Student: The target is an Hpt domain-containing protein from Desulfosediminicola, possibly just one domain of it: MSTVTVFVDIDLKELIPLFLNGRREDIAALKKALSEENYEELKNLGHSLKGVGGGYGFHFISDIGDKIEKSAKNTDAAHIQSLIDEIETSLDNLEIIYED

The starting binder is: MKKKRKNFRFEFQDPKTGGKIIIEIDNKLKVSEYHEDVKDEDESFYEELVRQFKAFVEDLGPDNVSDSIIIKIVRVIVKRFKRRYTLIKVSVQ

Modelled complex:
Amino acid sequence: MSTVTVFVDIDLKELIPLFLNGRREDIAALKKALSEENYEELKNLGHSLKGVGGGYGFHFISDIGDKIEKSAKNTDAAHIQSLIDEIETSLDNLEIIYED
Amino acid sequence: MKKKRKNFRFEFQDPKTGGKIIIEIDNKLKVSEYHEDVKDEDESFYEELVRQFKAFVEDLGPDNVSDSIIIKIVRVIVKRFKRRYTLIKVSVQ
Repeated sequence: MSTVTVFVDIDLKELIPLFLNGRREDIAALKKALSEENYEELKNLGHSLKGVGGGYGFHFISDIGDKIEKSAKNTDAAHIQSLIDEIETSLDNLEIIYED
Repeated sequence: MKKKRKNFRFEFQDPKTGGKIIIEIDNKLKVSEYHEDVKDEDESFYEELVRQFKAFVEDLGPDNVSDSIIIKIVRVIVKRFKRRYTLIKVSVQ
């Protein structure tokens, strides 16, 4: 079990519950899109994850989103599955440290 | 929605030139910019601030963006610029 530690601007603290809930919704949408072999939707979801991860300073989310987007363009279902598992596991083992 | 959001006016000062950049966010979360004295120095400040602010609003949903959240989002975005813009004044109407 590996803990993922993220340093977050304290001004974002009250937004973090909404942010994390949105990521759980994104994971569900990714799983659905992959099961339907909807690579266009996977590409769009990956692109969205890349942006929102960067917006909150969750760089691991942004990196995984970028990889999902690229893997969707190559229809690499196995890699997309592993990336979905990675983001879900990382969120399950998340530690947030708030900074000024 | 029972309570109307306020209109915000943020005044920033460029620490290098002393010029002012004015960002307005209306009660519909529309961002506008006015330049005073530093138009040439950093036109990307407005464009990047707008881009990031819109991304926050889109993810949160506009109904979840209260007046206090607007201020905090703006503060976070401004901290990301390498140049340390100073928030001089926040006016609310």

Where do they meet?

Tutor: Mostly on the target's helices, where Leu12, Leu15, Leu18, Val52, Gly55 and Tyr56 form a largely nonpolar patch, with charged Asp9, Asp11, Glu14 and Arg23 nearby. The binder presents two helices and a loop. All structures and binding effects here are computed by a model, not measured.

Student: What does D14S/L60M do to the binder?

Tutor: Computed binding goes up, making this the best design so far. Met60, in the first helix, touches the target's Leu15 and Leu18 as leucine did, and its flexibility may improve the fit. Binder position 14, on a strand, makes no lasting contact either way, but neither replacement is isolated.

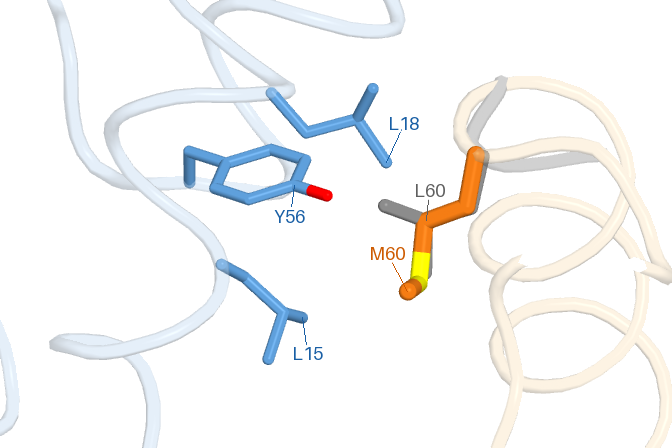
L60M beside target Leu15, Leu18 and Tyr56, with the old side chain gray, the new one orange and target residues blue. Each close-up shows one of several predicted models, with close polar atoms joined by dashes; the discussion ignores those that don't recur across predictions.

Student: Carrying both forward, what about D59Q/K72V?

Tutor: It is predicted to bind far worse. In the first helix, Asp59 forms a salt bridge with target Arg23; in the second, Lys72 forms one with target Glu14. Both charges disappear, and the model cannot place the binder reliably.

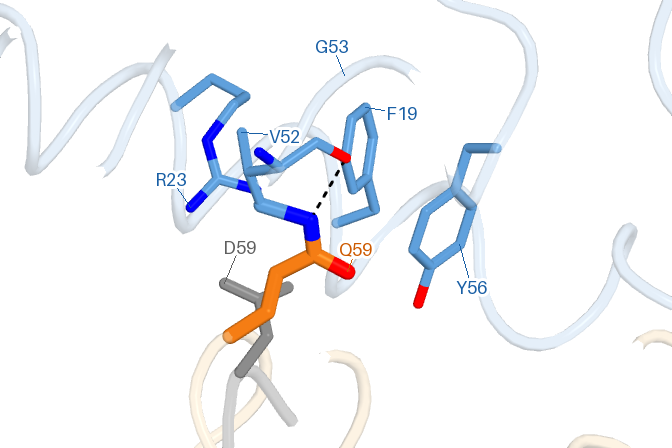
D59Q with target Arg23, Val52 and Tyr56.

Student: And F45K/M60V?

Tutor: It ranks lower than the best design so far. Val60 keeps target Leu15 but loses Leu18, probably because it is too short. Binder position 45 has no stable contact before or after.

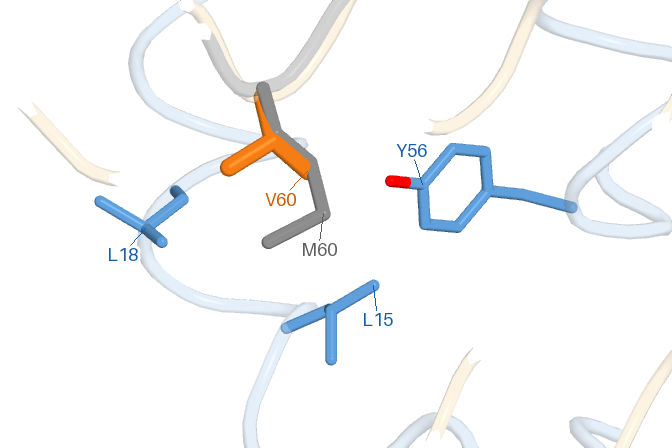
M60V with target Leu15, Leu18 and Tyr56.

Student: How does D59Y/V76N fare?

Tutor: Computed binding goes down sharply, with no dependable binding arrangement. Tyrosine cannot supply Asp59's charge, and polar asparagine may suit target Leu12 poorly compared with Val76 of the binder's second helix.

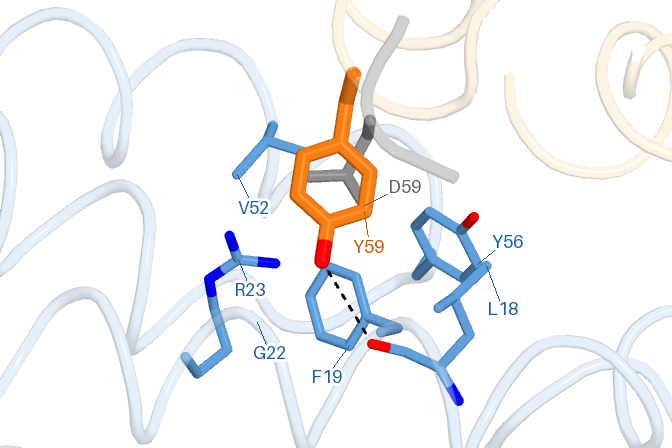
D59Y with target Phe19, Arg23 and Val52.

Student: What about D59Q/N64H?

Tutor: It underperforms badly in silico. Gln59 still rests against target Val52, but the salt bridge to Arg23 is gone. His64, in the binder's loop, touches target Leu18 as asparagine did, so the missing charge is the more visible suspect.

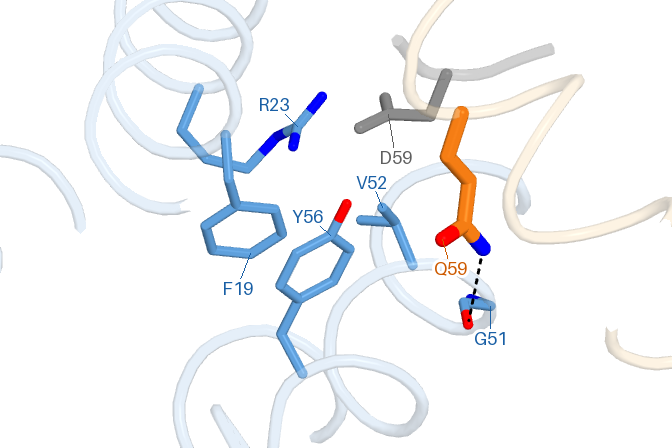
D59Q with target Arg23, Val52 and Tyr56.

Student: And F56M/K79H?

Tutor: This design ranks far lower. Met56, in the first helix, retains phenylalanine's contacts with target Leu12 and Tyr56 and adds Gly55. In the second helix, mostly neutral His79 loses lysine's salt bridges to target Asp9 and Asp11. Binder Arg51 also approaches the similarly charged target Lys50.

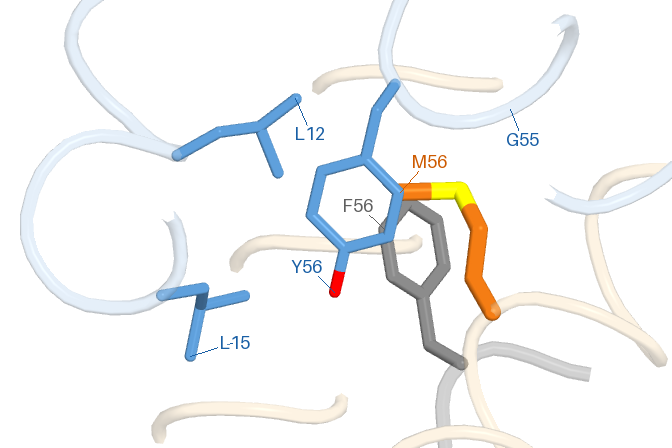
F56M with target Leu12, Gly55 and Tyr56.

Student: What happens with I69L/K72G?

Tutor: Predicted binding is much worse. Leu69, in the second helix, preserves isoleucine's contacts with target Glu14 and Leu15. Gly72 gives up the Glu14 salt bridge and only grazes target Asp11. Glycine may also destabilize the helix.

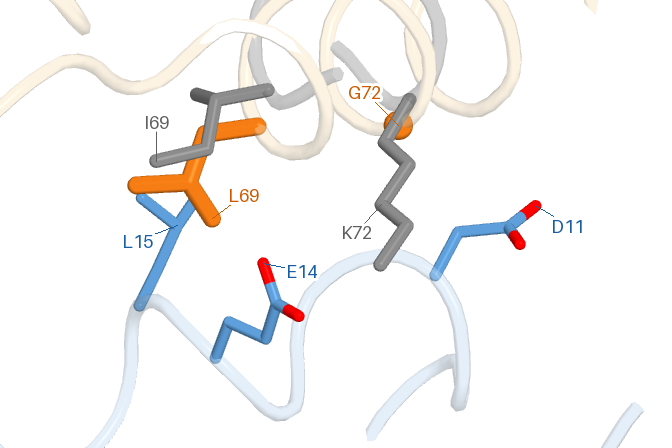
I69L/K72G with target Asp11, Glu14 and Leu15.

Student: How about Q52N/F56M?

Tutor: It outperforms the best design so far in silico and takes its place. Asn52, in the first helix, meets target Gly55, where glutamine had no lasting contact. Met56 again adds Gly55, and binder Ala55 now touches target Gly51. Glycines lack side chains, which may let the helix nestle close. This casts suspicion on K79H in the earlier Met56 design, though Asn52 could be compensating here.

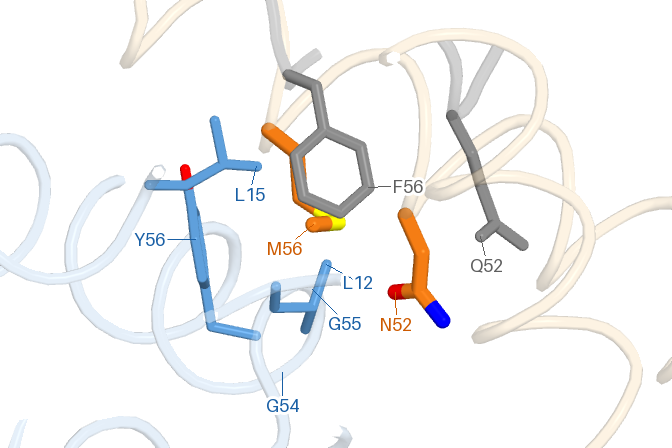
Q52N/F56M with target Leu12, Gly55 and Tyr56.

Student: Building on that design, what does I73F/R80M do?

Tutor: Computed binding goes down steeply. Both positions lie in the second helix. Phe73 loses isoleucine's contact with target Leu15, and methionine cannot reproduce Arg80's hydrogen bonds to the backbone of target Gly54 and Gly55.

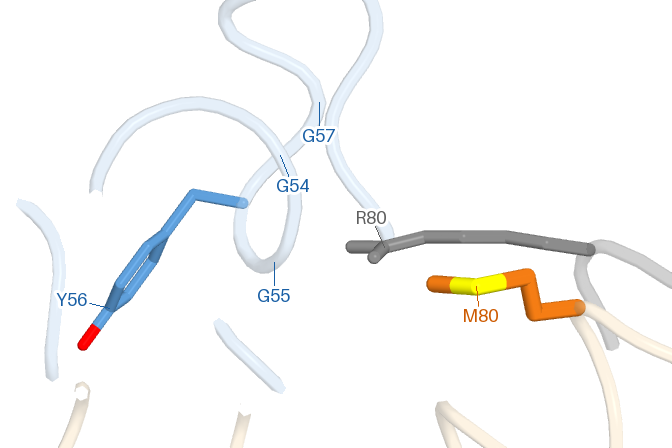
R80M with target Gly54 and Gly55.

Student: And Y46A/M60V?

Tutor: It is predicted to bind worse. Val60 loses target Leu15 and only brushes Leu18 and Tyr56, while binder position 46 has no persistent contact. Both Val60 designs suggest that reach matters here.

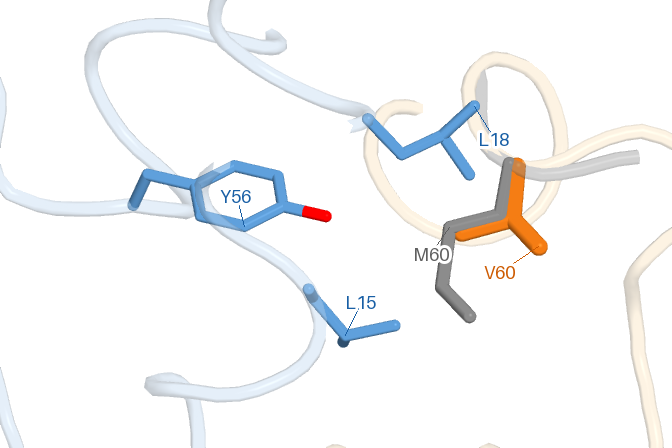
M60V with target Leu15, Leu18 and Tyr56.

Student: What about S32T/N64L?

Tutor: It ranks much lower, and the contacts don't explain why. Leu64 still touches target Leu18, and binder position 32, on a strand, has no stable contact. Perhaps asparagine better suits the loop's shape.

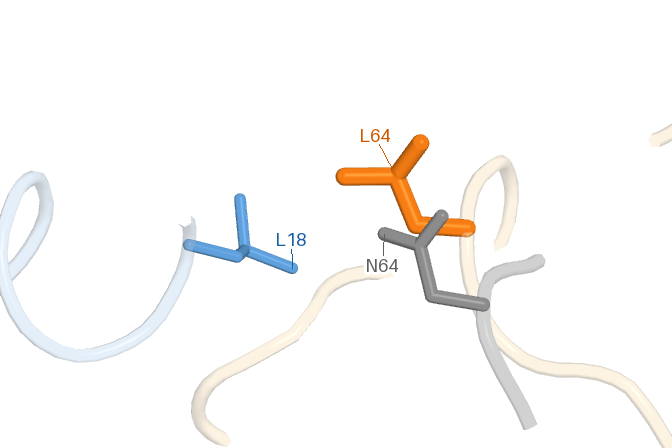
N64L with target Leu18.

Student: How does R51E/I73F compare?

Tutor: It underperforms by a wide margin in silico. Binder position 51 has no lasting contact with either charge. Phe73 again loses target Leu15, and binder Met56 loses target Leu12 and Gly55, suggesting that the ring disturbs nearby packing.

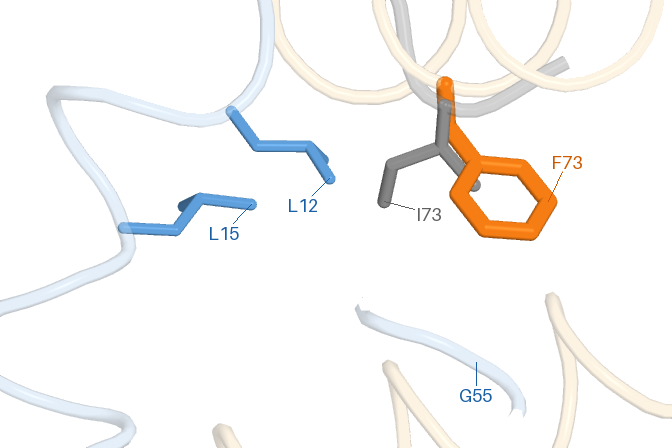
I73F with target Leu12, Leu15 and Gly55.

Student: And R51E/R80M?

Tutor: Predicted binding is far worse. The binder's Glu51 only skims target His47, and Met80 skims target Gly55 without arginine's hydrogen bonds. Those bonds thus seem valuable even with Ile73 intact, although Glu51 may share the blame.

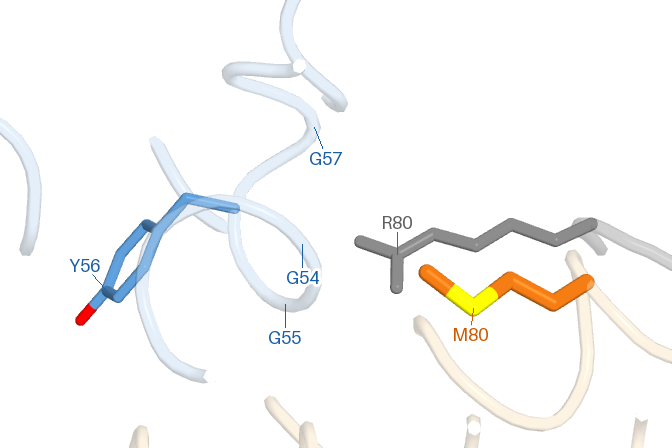
R80M with target Gly54 and Gly55.

Student: What does I73F/Q93E give?

Tutor: A large drop in computed binding. The binder's terminal residue 93 has no stable contact, while Phe73 and Met56 lose the same contacts as before. The repeated pattern suggests phenylalanine is too bulky.

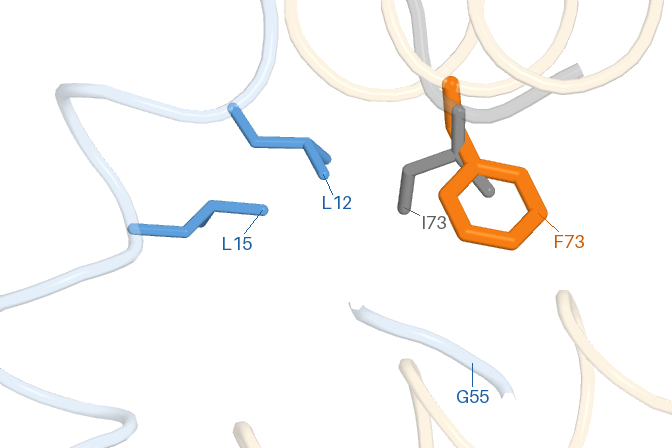
I73F with target Leu12, Leu15 and Gly55.

Student: How about D59E/V76A?

Tutor: It ranks far lower. Glu59 keeps the salt bridge to target Arg23 and adds a hydrogen bond to target Tyr56, while Ala76 still touches target Asp9 and Leu12. However, binder Met60 and Asn64 both lose target Leu18. The longer acid or smaller alanine may shift the fit, so keeping the charge is no guarantee.

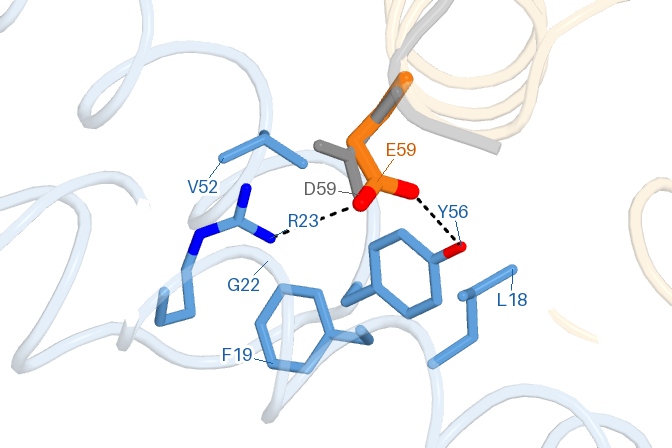
D59E with target Arg23, Val52 and Tyr56.

Student: And M60L/I69G?

Tutor: Computed binding goes down a long way. Leu60 keeps target Leu15 and Leu18 and adds Phe19 and Tyr56. Gly69 trades isoleucine's packing against Leu15 for a backbone hydrogen bond to target Glu14. The lost nonpolar side chain may outweigh these gains.

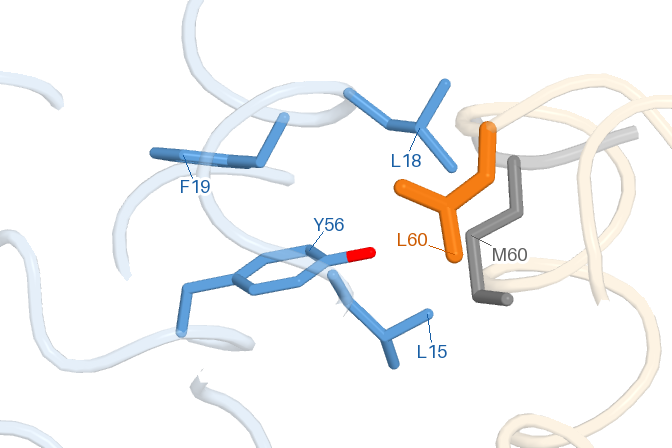
M60L with target Leu15, Leu18, Phe19 and Tyr56.

Student: What happens with D59Y/I69K?

Tutor: It is predicted to bind much worse, and its placement is too uncertain to read contacts. It removes the partner of target Arg23 and puts a charge where Ile69 covered target Leu15. Either could be costly.

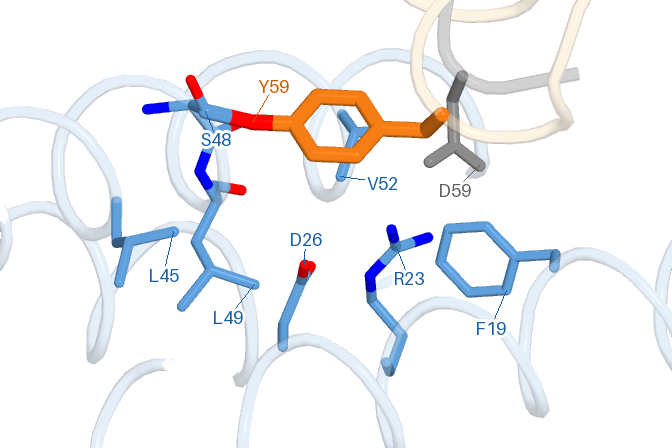
D59Y with target Phe19, Arg23 and Val52.

Student: And A55P/N64L?

Tutor: It underperforms heavily in silico. Pro55 keeps alanine's contact with target Gly51 and adds Val52, and Leu64 still meets target Leu18, so the contacts offer no explanation. Proline may distort the first helix, but the other Leu64 design also ranks far lower.

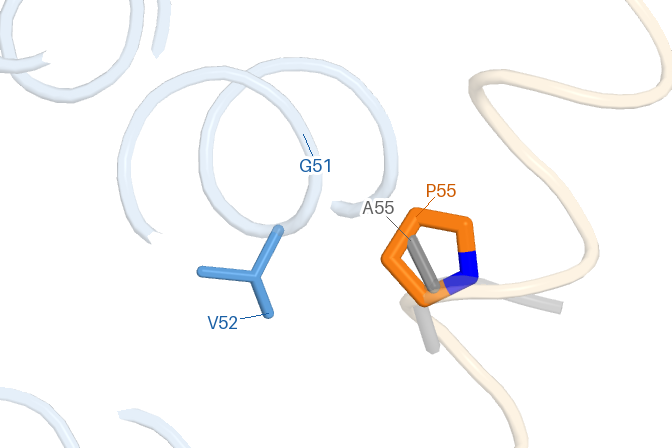
A55P with target Gly51 and Val52.

Student: Which design is best overall?

Tutor: The one carrying D14S/Q52N/F56M/L60M, which is predicted to bind far better than the start, with a confidently modelled interface: MKKKRKNFRFEFQSPKTGGKIIIEIDNKLKVSEYHEDVKDEDESFYEELVRNFKAMVEDMGPDNVSDSIIIKIVRVIVKRFKRRYTLIKVSVQ

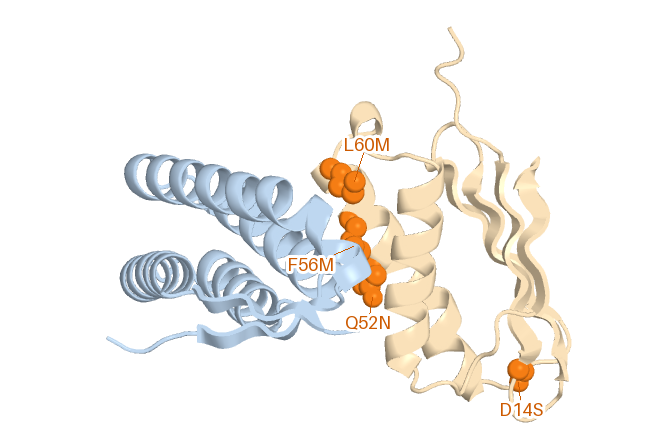
The final complex, with the target pale blue, the binder pale orange and side chains that differ from the start as orange spheres.

Student: So what does this target want from a binder?

Tutor: The predictions favor flexible or aliphatic side chains over its nonpolar patch: Met56 against target Leu12, Gly55 and Tyr56, Met60 against Leu15 and Leu18, Ile69 and Ile73 against Leu15, and Val76 against Leu12. The binder's compact Asn52 and Ala55 sit against target glycines, and Asn64 beside target Leu18.

Around that patch, they favor binder Asp59 for target Arg23, Lys72 for Glu14, Lys79 for Asp9, and Arg80 for the backbone of Gly54 and Gly55. They disfavor removing those charges, shrinking positions 60, 69 or 76, and introducing Phe73, Leu64 or helical glycine or proline. Because replacements come in pairs, each individual preference remains an inference.